# Mutating a helical minibinder against PerR

The surface this minibinder covers on PerR, a bacterial peroxide-responsive repressor, runs from the N-terminal helix through a short loop onto the next helix, and out to a nearby stretch of prolines and threonines. It mixes nonpolar side chains with exposed backbone and a few charges. All structures here are predicted, and every statement about binding is computed from them rather than measured.

Target sequence: MITDGKDQTNMQNITDELLNKGIKPSFIRVSVLNYLRSSFDHPTIDLIYNSLKPTIPTLSKTSVYNTVELLADFDLINVVTIDKNESRYDGNIEFHGHFKCEKCNKLYDFRLLNLVYGDLEGFSIKSKDVYFTGVCRKCLKVYL

Starting design, 87 residues: EEEEEEEEEEEERRRRLENEMRFFAQYLELFLENPSIEFDEEDMKEFAQMMAYYGEELAKNSKDIEELRALYRILMILFERLRRAFQ

A model of the two together, with the target as the first chain:
């Protein structure tokens, strides 16, 4: 066998997610979703394109953009807009927050253990985004 | 020095190529294992382009890498089976 059962199960899971949303599991769609689910660096369109172009000869930045837009529209990935100049993409769809360090510009995921808010009684909430900015522990050591 | 840096770059390129070929093989196997997932002429064209890409990348390697050649032979078998199913 060329692959073990663990690898085949991972490909099956990605394909099943697409099929459950009514999305044809084309190679570009499977590849982009797999890339984002294995990535923790919150890539931009350019990074996704440059990472996948060698394996997908017909890949264009437009097709990458269209693919991530489709995946986001079906809640298979999240768009992180903490950077005003450029969207980033996150394959982790569990609710969590993003922290941006002002010194090194690194983005960190963090768990939201509890979110308490008010003044929204009777509202219908479609999405929640939690963004923190500050200075990360590593950068604080340099200044301290 | 330069020779060591070139070996590290070539080894990383080989590792990346191996991973890409394994991922593509998993994808082709999925179609063979799940006949309900349809593929069309455009899919077959894309698959053929990927086979040509991997064949060319394998030819560019200066080192004899039997594991990569074995992977490519498996890709050829999977691709041929899909071609027959498409016809």
């Amino acid at each position: 066998m060329i692959t073990d059962g663990k690898d085949q199960t991972n490909m099956q899971n990605i394909t099943d997610e697409l099929l459950n949303k009514g999305i044809k599991p084309s190679f570009i769609r499977v590849s982009v979703l797999n890339y984002l689910r294995s990535s923790f660096d919150h890539p931009t369109i350019d990074l996704i394109y440059n990472s996948l172009k060698p394996t997908i000869p017909t890949l264009s930045k437009t097709s990458v953009y269209n693919t991530v837009e489709l995946l986001a529209d079906f809640d298979l990935i999240n768009v992180v807009t903490i950077d005003k100049n450029e969207s980033r993409y996150d394959g982790n769809i569990e609710f969590h927050g993003h922290f941006k360090c002002e010194k090194c510009n690194k983005l960190y995921d963090f768990r939201l253990l509890n979110l308490v808010y008010g003044d929204l009684e009777g509202f219908s909430i479609k999405s929640k985004d939690v963004y923190f900015t500050g200075v990360c522990r590593k950068c604080l050591k340099v200044y301290l | 020095e330069e020779e060591e840096e070139e070996e590290e770059e070539e080894e990383e390129r080989r590792r990346r190529l191996e991973n890409e070929m394994r991922f593509f093989a998993q994808y082709l196997e999925l179609f063979l294992e799940n006949p309900s997932i349809e593929f069309d002429e455009e899919d077959m064209k894309e698959f053929a382009q990927m086979m040509a890409y991997y064949g060319e990348e394998l030819a560019k390697n200066s080192k004899d890498i039997e594991e990569l050649r074995a992977l490519y032979r498996i890709l050829m078998i999977l691709f041929e089976r899909l071609r027959r199913a498409f016809q």

At the start, F23, F24 and Y27 on the binder's first helix gather around target F27, while binder D40 and D43 form salt bridges with target K24. Each mutant is built on the baseline, meaning the best design so far, and compared with it.

## N to H at position 19

This mutant is expected to bind about as well as the baseline. Neither asparagine nor histidine holds a lasting target contact from this spot on the first helix, so N19 stays.

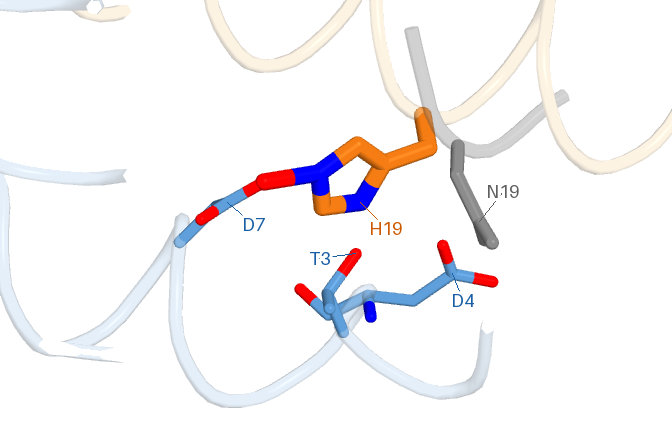
N to H at position 19 with target T3, D4 and D7, showing the old side chain in gray, the new one in orange and target residues in blue. Dashes in these pictures mark polar contacts in a single prediction; some don't hold up in repeat predictions, and the text doesn't count them.

## L to F at position 30, N to D at 34, Y to F at 54

Together, these mutations are expected to give a much weaker binder. In the baseline, first-helix L30 rests against target T15, loop residue N34 grazes target Q12, and second-helix Y54 grazes target T55. The mutant cannot be placed reliably on PerR. A rigid ring may be too bulky at position 30, but no single mutation can be blamed, and all are dropped.

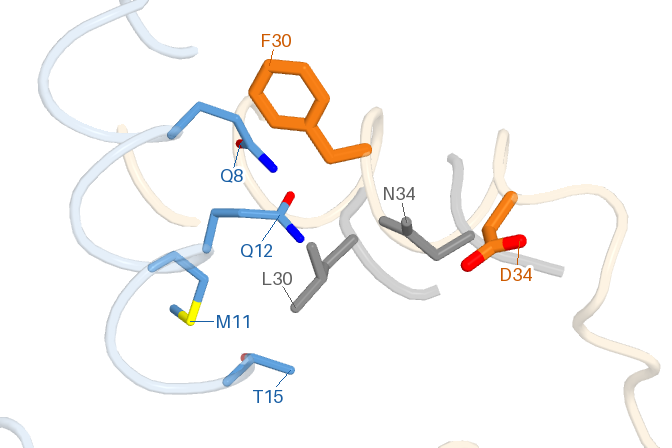
L to F at position 30 and N to D at 34, overlaid on the earlier design's pose, with target Q8, M11, Q12 and T15.

## L to V at position 30

With valine here, the design is expected to be a stronger binder. V30 lies against target T15 just as leucine does, while binder Y53 stops packing against target P54. A compact side chain may fit better against the target helix, though the contacts do not establish why. V30 becomes part of the baseline.

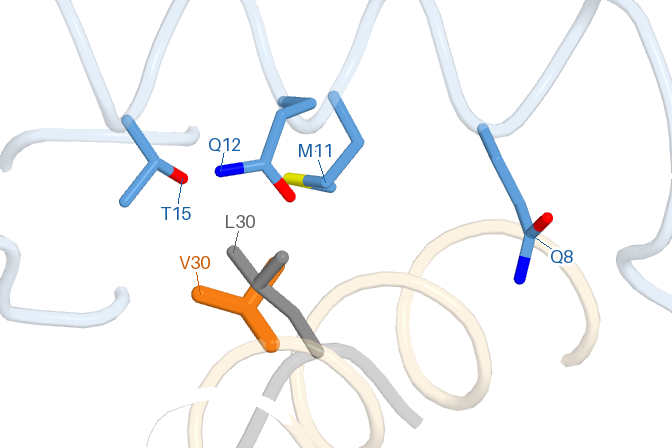
L to V at position 30, with target Q8, M11, Q12 and T15.

## R to Q at position 16

A weaker binder is expected from this first-helix mutation. It removes a positive charge, but neither side chain consistently touches PerR, so the contacts leave the loss unexplained. The baseline keeps R16.

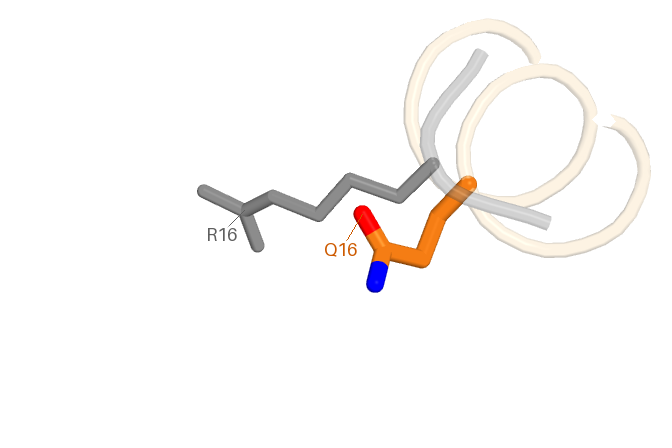
R to Q at position 16, with no target residue near enough to draw.

## N to D at position 34

Made alone, this mutation leaves expected binding about the same. The binder loop gives up its faint touch on target Q12. Binder Q26 also loses its packing against target D7, and binder Y27 and I37 lose contacts with target P25, apparently at little cost. N34 stays.

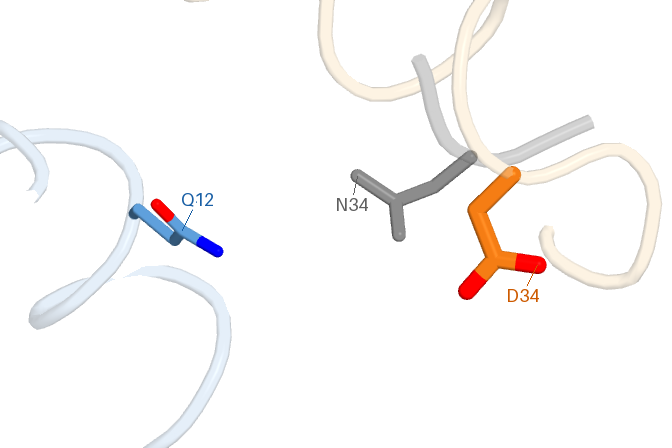
N to D at position 34, with target Q12.

## Y to S at position 27

The serine mutant is expected to be a far weaker binder. Binder Y27 sits among target M11, S26, F27 and V30 and hydrogen bonds to the backbone of target P25 and F27. With serine, no dependable binding arrangement emerges. It retains a hydroxyl but probably lacks the reach and surface to fill this site, and it is not kept.

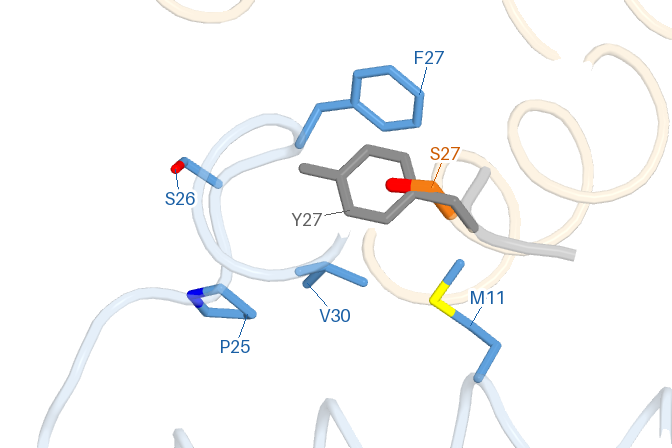
Y to S at position 27, with target M11, P25, S26, F27 and V30.

## F to Y at position 23

Adding a hydroxyl to this ring is expected to make a much weaker binder. Binder F23 nestles against target M11, F27, V30 and N34, whereas tyrosine keeps only M11 and F27. Binder Q26 also comes away from target D7 and M11. The site likely cannot accommodate the extra polar group without shifting the ring, so F23 stays.

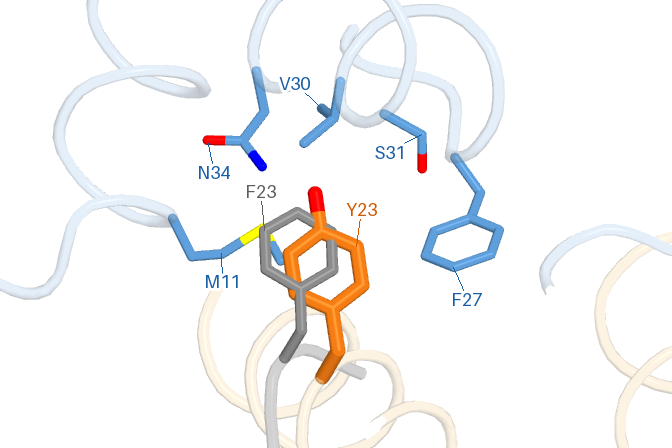
F to Y at position 23, with target M11, F27, V30, S31 and N34.

## E to R at position 11, Q to R at 26, N to D at 34

This combination is expected to be a weaker binder. On the first helix, Q26 touches target T3, D7 and M11, while R26 forms salt bridges with target D4 and D7 and lies against D7, Q8 and M11. Binder position 11 has no lasting contact either way, and D34 loses the light touch on target Q12.

Since D34 alone changes little, the arginines are the likelier cause, but their effects cannot be separated. None of the mutations is kept.

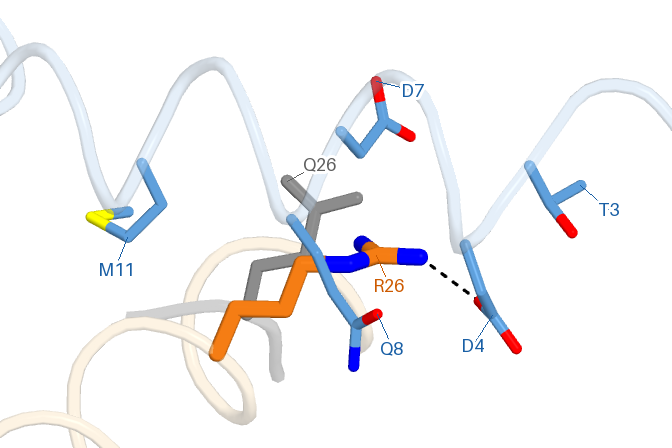
Q to R at position 26, with target T3, D4, D7, Q8 and M11.

## Q to K at position 26

Lysine here is also expected to yield a weaker binder. It preserves packing against target D7 and M11 and adds a salt bridge to D7, but loses target T3. An exposed ion pair may not repay the cost of desolvating and ordering a long side chain, which would fit the arginine mutant too. Q26 stays.

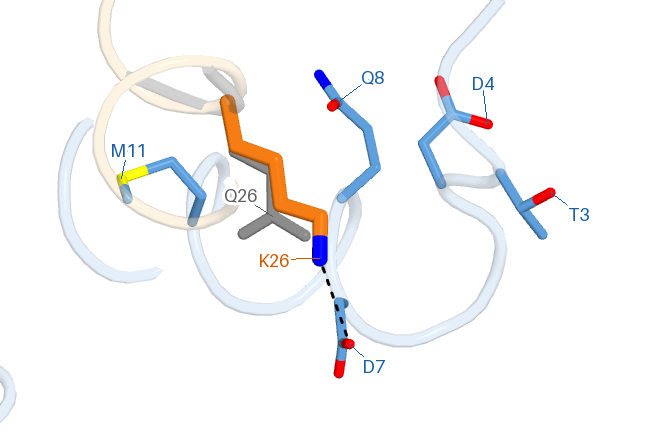
Q to K at position 26, with target T3, D4, D7, Q8 and M11.

## F to L at position 24

The leucine mutant is expected to be a weaker binder. Both side chains meet target F27, and the mutant even gains packing between binder Y27 and target P25, plus a hydrogen bond from the binder's E38 backbone to target K24. Ring-to-ring contact plausibly suits target F27 better than a smaller aliphatic group does. F24 is retained.

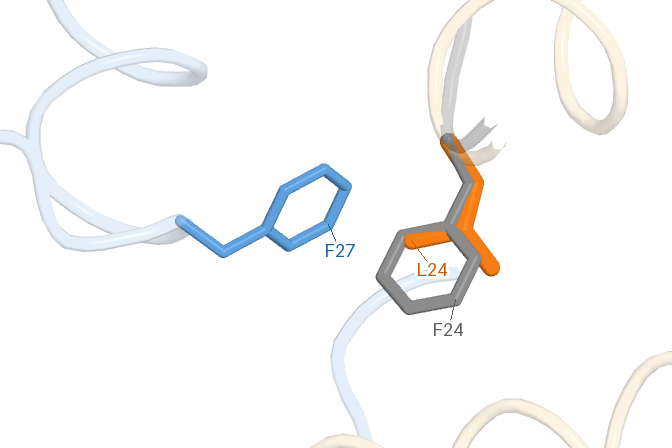
F to L at position 24, with target F27.

## E to S at position 29

Little change in binding is expected here. Binder E29 leans on target M1, while the shorter serine has no regular partner. That contact at the tip of the target chain appears dispensable, and the baseline is unchanged.

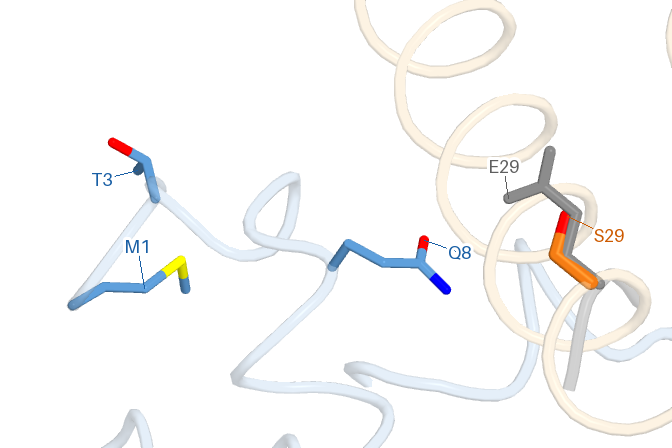
E to S at position 29, with target M1, T3 and Q8.

## F to L at position 23

A far weaker binder is expected with leucine at this position. Phenylalanine's contacts with target M11, F27, V30 and N34 shrink to a brush with M11, and new packing between binder V30 and target Q12 does not compensate. Taken with the tyrosine result, this suggests that the site needs both the shape and the nonpolar edge of F23, which stays.

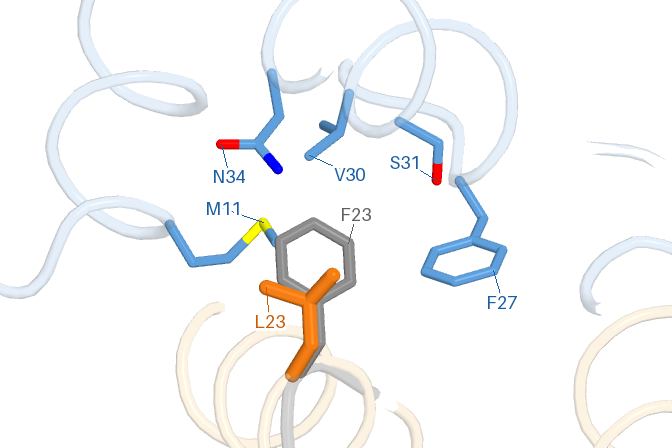
F to L at position 23, with target M11, F27, V30, S31 and N34.

## R to Q at position 16, Y to F at 27, F to I at 39

This triple mutant is expected to be a stronger binder. Binder F27 gives up tyrosine's hydrogen bonds but still sits against target M11, S26, F27 and V30, and now packs against P25 too. Q16 grazes target T55 and loop residue I39 grazes target K24, where their predecessors have no lasting contact.

Elsewhere, binder I37 shifts from target P25 to K24, the binder's E38 backbone hydrogen bonds to that lysine, and binder E46 meets target S26. A closer fit around this target loop may explain the gain. Q16 alone is unfavorable and the others are not tested singly, so the credit belongs to the set, which enters the baseline whole.

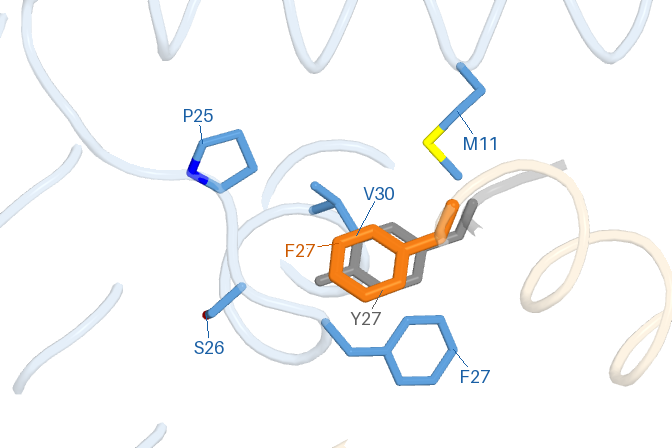
Y to F at position 27, with target M11, P25, S26, F27 and V30.

## Y to K at position 53

Expected binding is about level with the new baseline. On the second helix, Y53 hydrogen bonds to the backbone of target P54 and lies across target T55 and P57. Lysine loses the bond but keeps the packing, probably through its methylene chain, while binder E46 slips off target S26. Y53 stays.

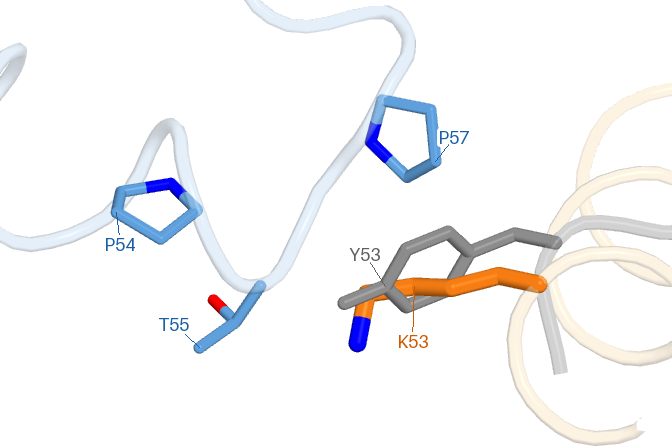
Y to K at position 53, with target P54, T55 and P57.

## Q to R at position 49

This mutant is expected to be a comparable binder. Either side chain reaches target T58 from the second helix, and binder E46 again loses target S26. The added charge seems tolerated without benefit, so Q49 remains.

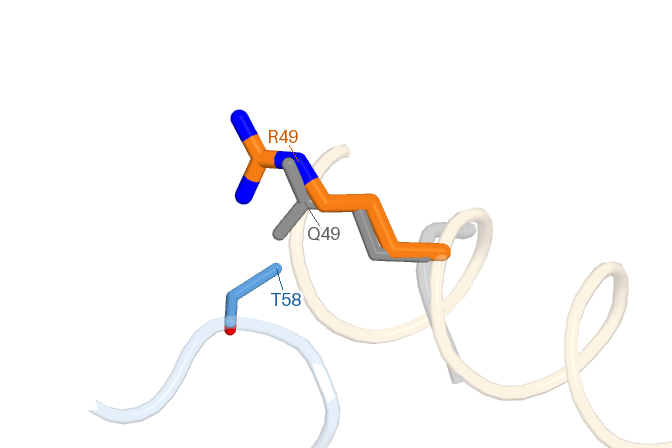
Q to R at position 49, with target T58.

## I to L at position 74

Swapping these isomers is expected to make little difference to binding. I74, on the binder's third helix, only skims target M1, and leucine makes no persistent contact. There seems to be little to lose here, and I74 stays.

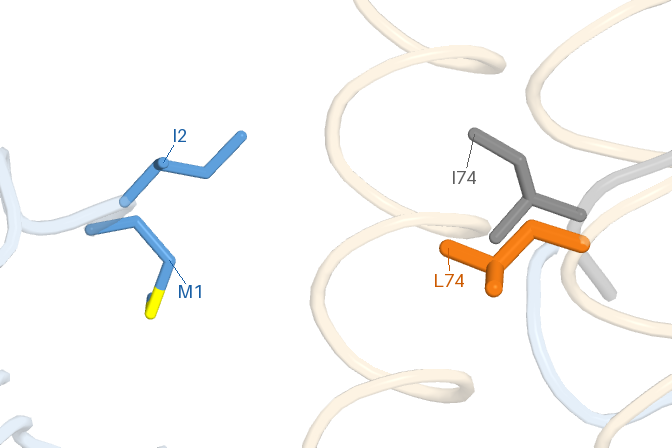
I to L at position 74, with target M1 and I2.

## F to N at position 27

Asparagine is expected to make the design a weaker binder. It hydrogen bonds to the backbone of target P25 and still touches target F27, but loses the ring's packing against target M11, P25, S26 and V30. Binder E46 also loses contacts with target S26 and F27.

Binder F31 picks up target K24 and P25, and binder I37 regains P25, without making up the difference. As with serine, a small polar group appears a poor substitute for a ring, and the mutation is dropped.

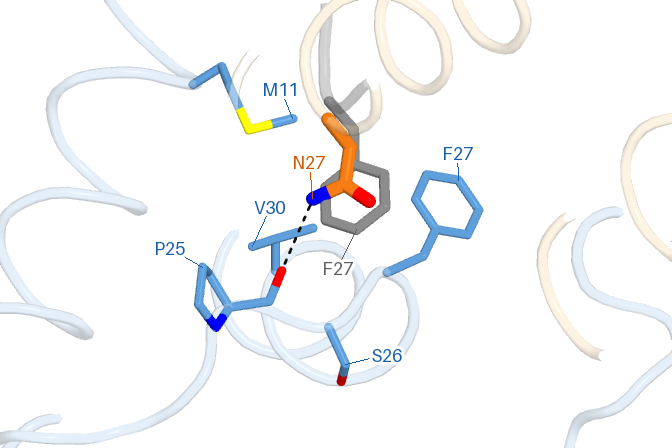
F to N at position 27, with target M11, P25, S26, F27 and V30.

## The resulting design and what PerR favors

The best design carries R to Q at position 16, Y to F at 27, L to V at 30 and F to I at 39. It is expected to be a much stronger binder than the starting design, and its interface is predicted with confidence.

Final sequence: EEEEEEEEEEEERRRQLENEMRFFAQFLEVFLENPSIEIDEEDMKEFAQMMAYYGEELAKNSKDIEELRALYRILMILFERLRRAFQ

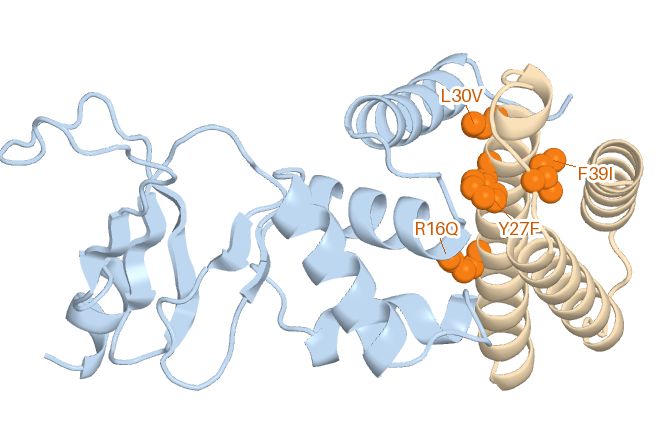
The final complex, with the target in pale blue, the binder in pale orange and side chains that differ from the start as orange spheres.

The predictions favor an aromatic cluster at binder positions 23, 24 and 27, covering the nonpolar patch of target M11, F27 and V30. Position 23 strongly prefers phenylalanine to tyrosine or leucine, and position 24 prefers it to leucine. Position 27 calls for a ring, with the hydroxyl dispensable in the final combination. Beside the cluster, compact valine at 30 suits target T15, and neutral glutamine is favored at 26.

Around this core, binder D40 and D43 pair with target K24, and binder E46 and M50 help enclose target F27, although no mutant tests those positions. Binder positions 19, 29, 34, 49, 53 and 74 tolerate the substitutions tried. The predictions argue against shrinking the central rings, adding a hydroxyl at 23, or placing a positive charge at 26, even when it makes a salt bridge.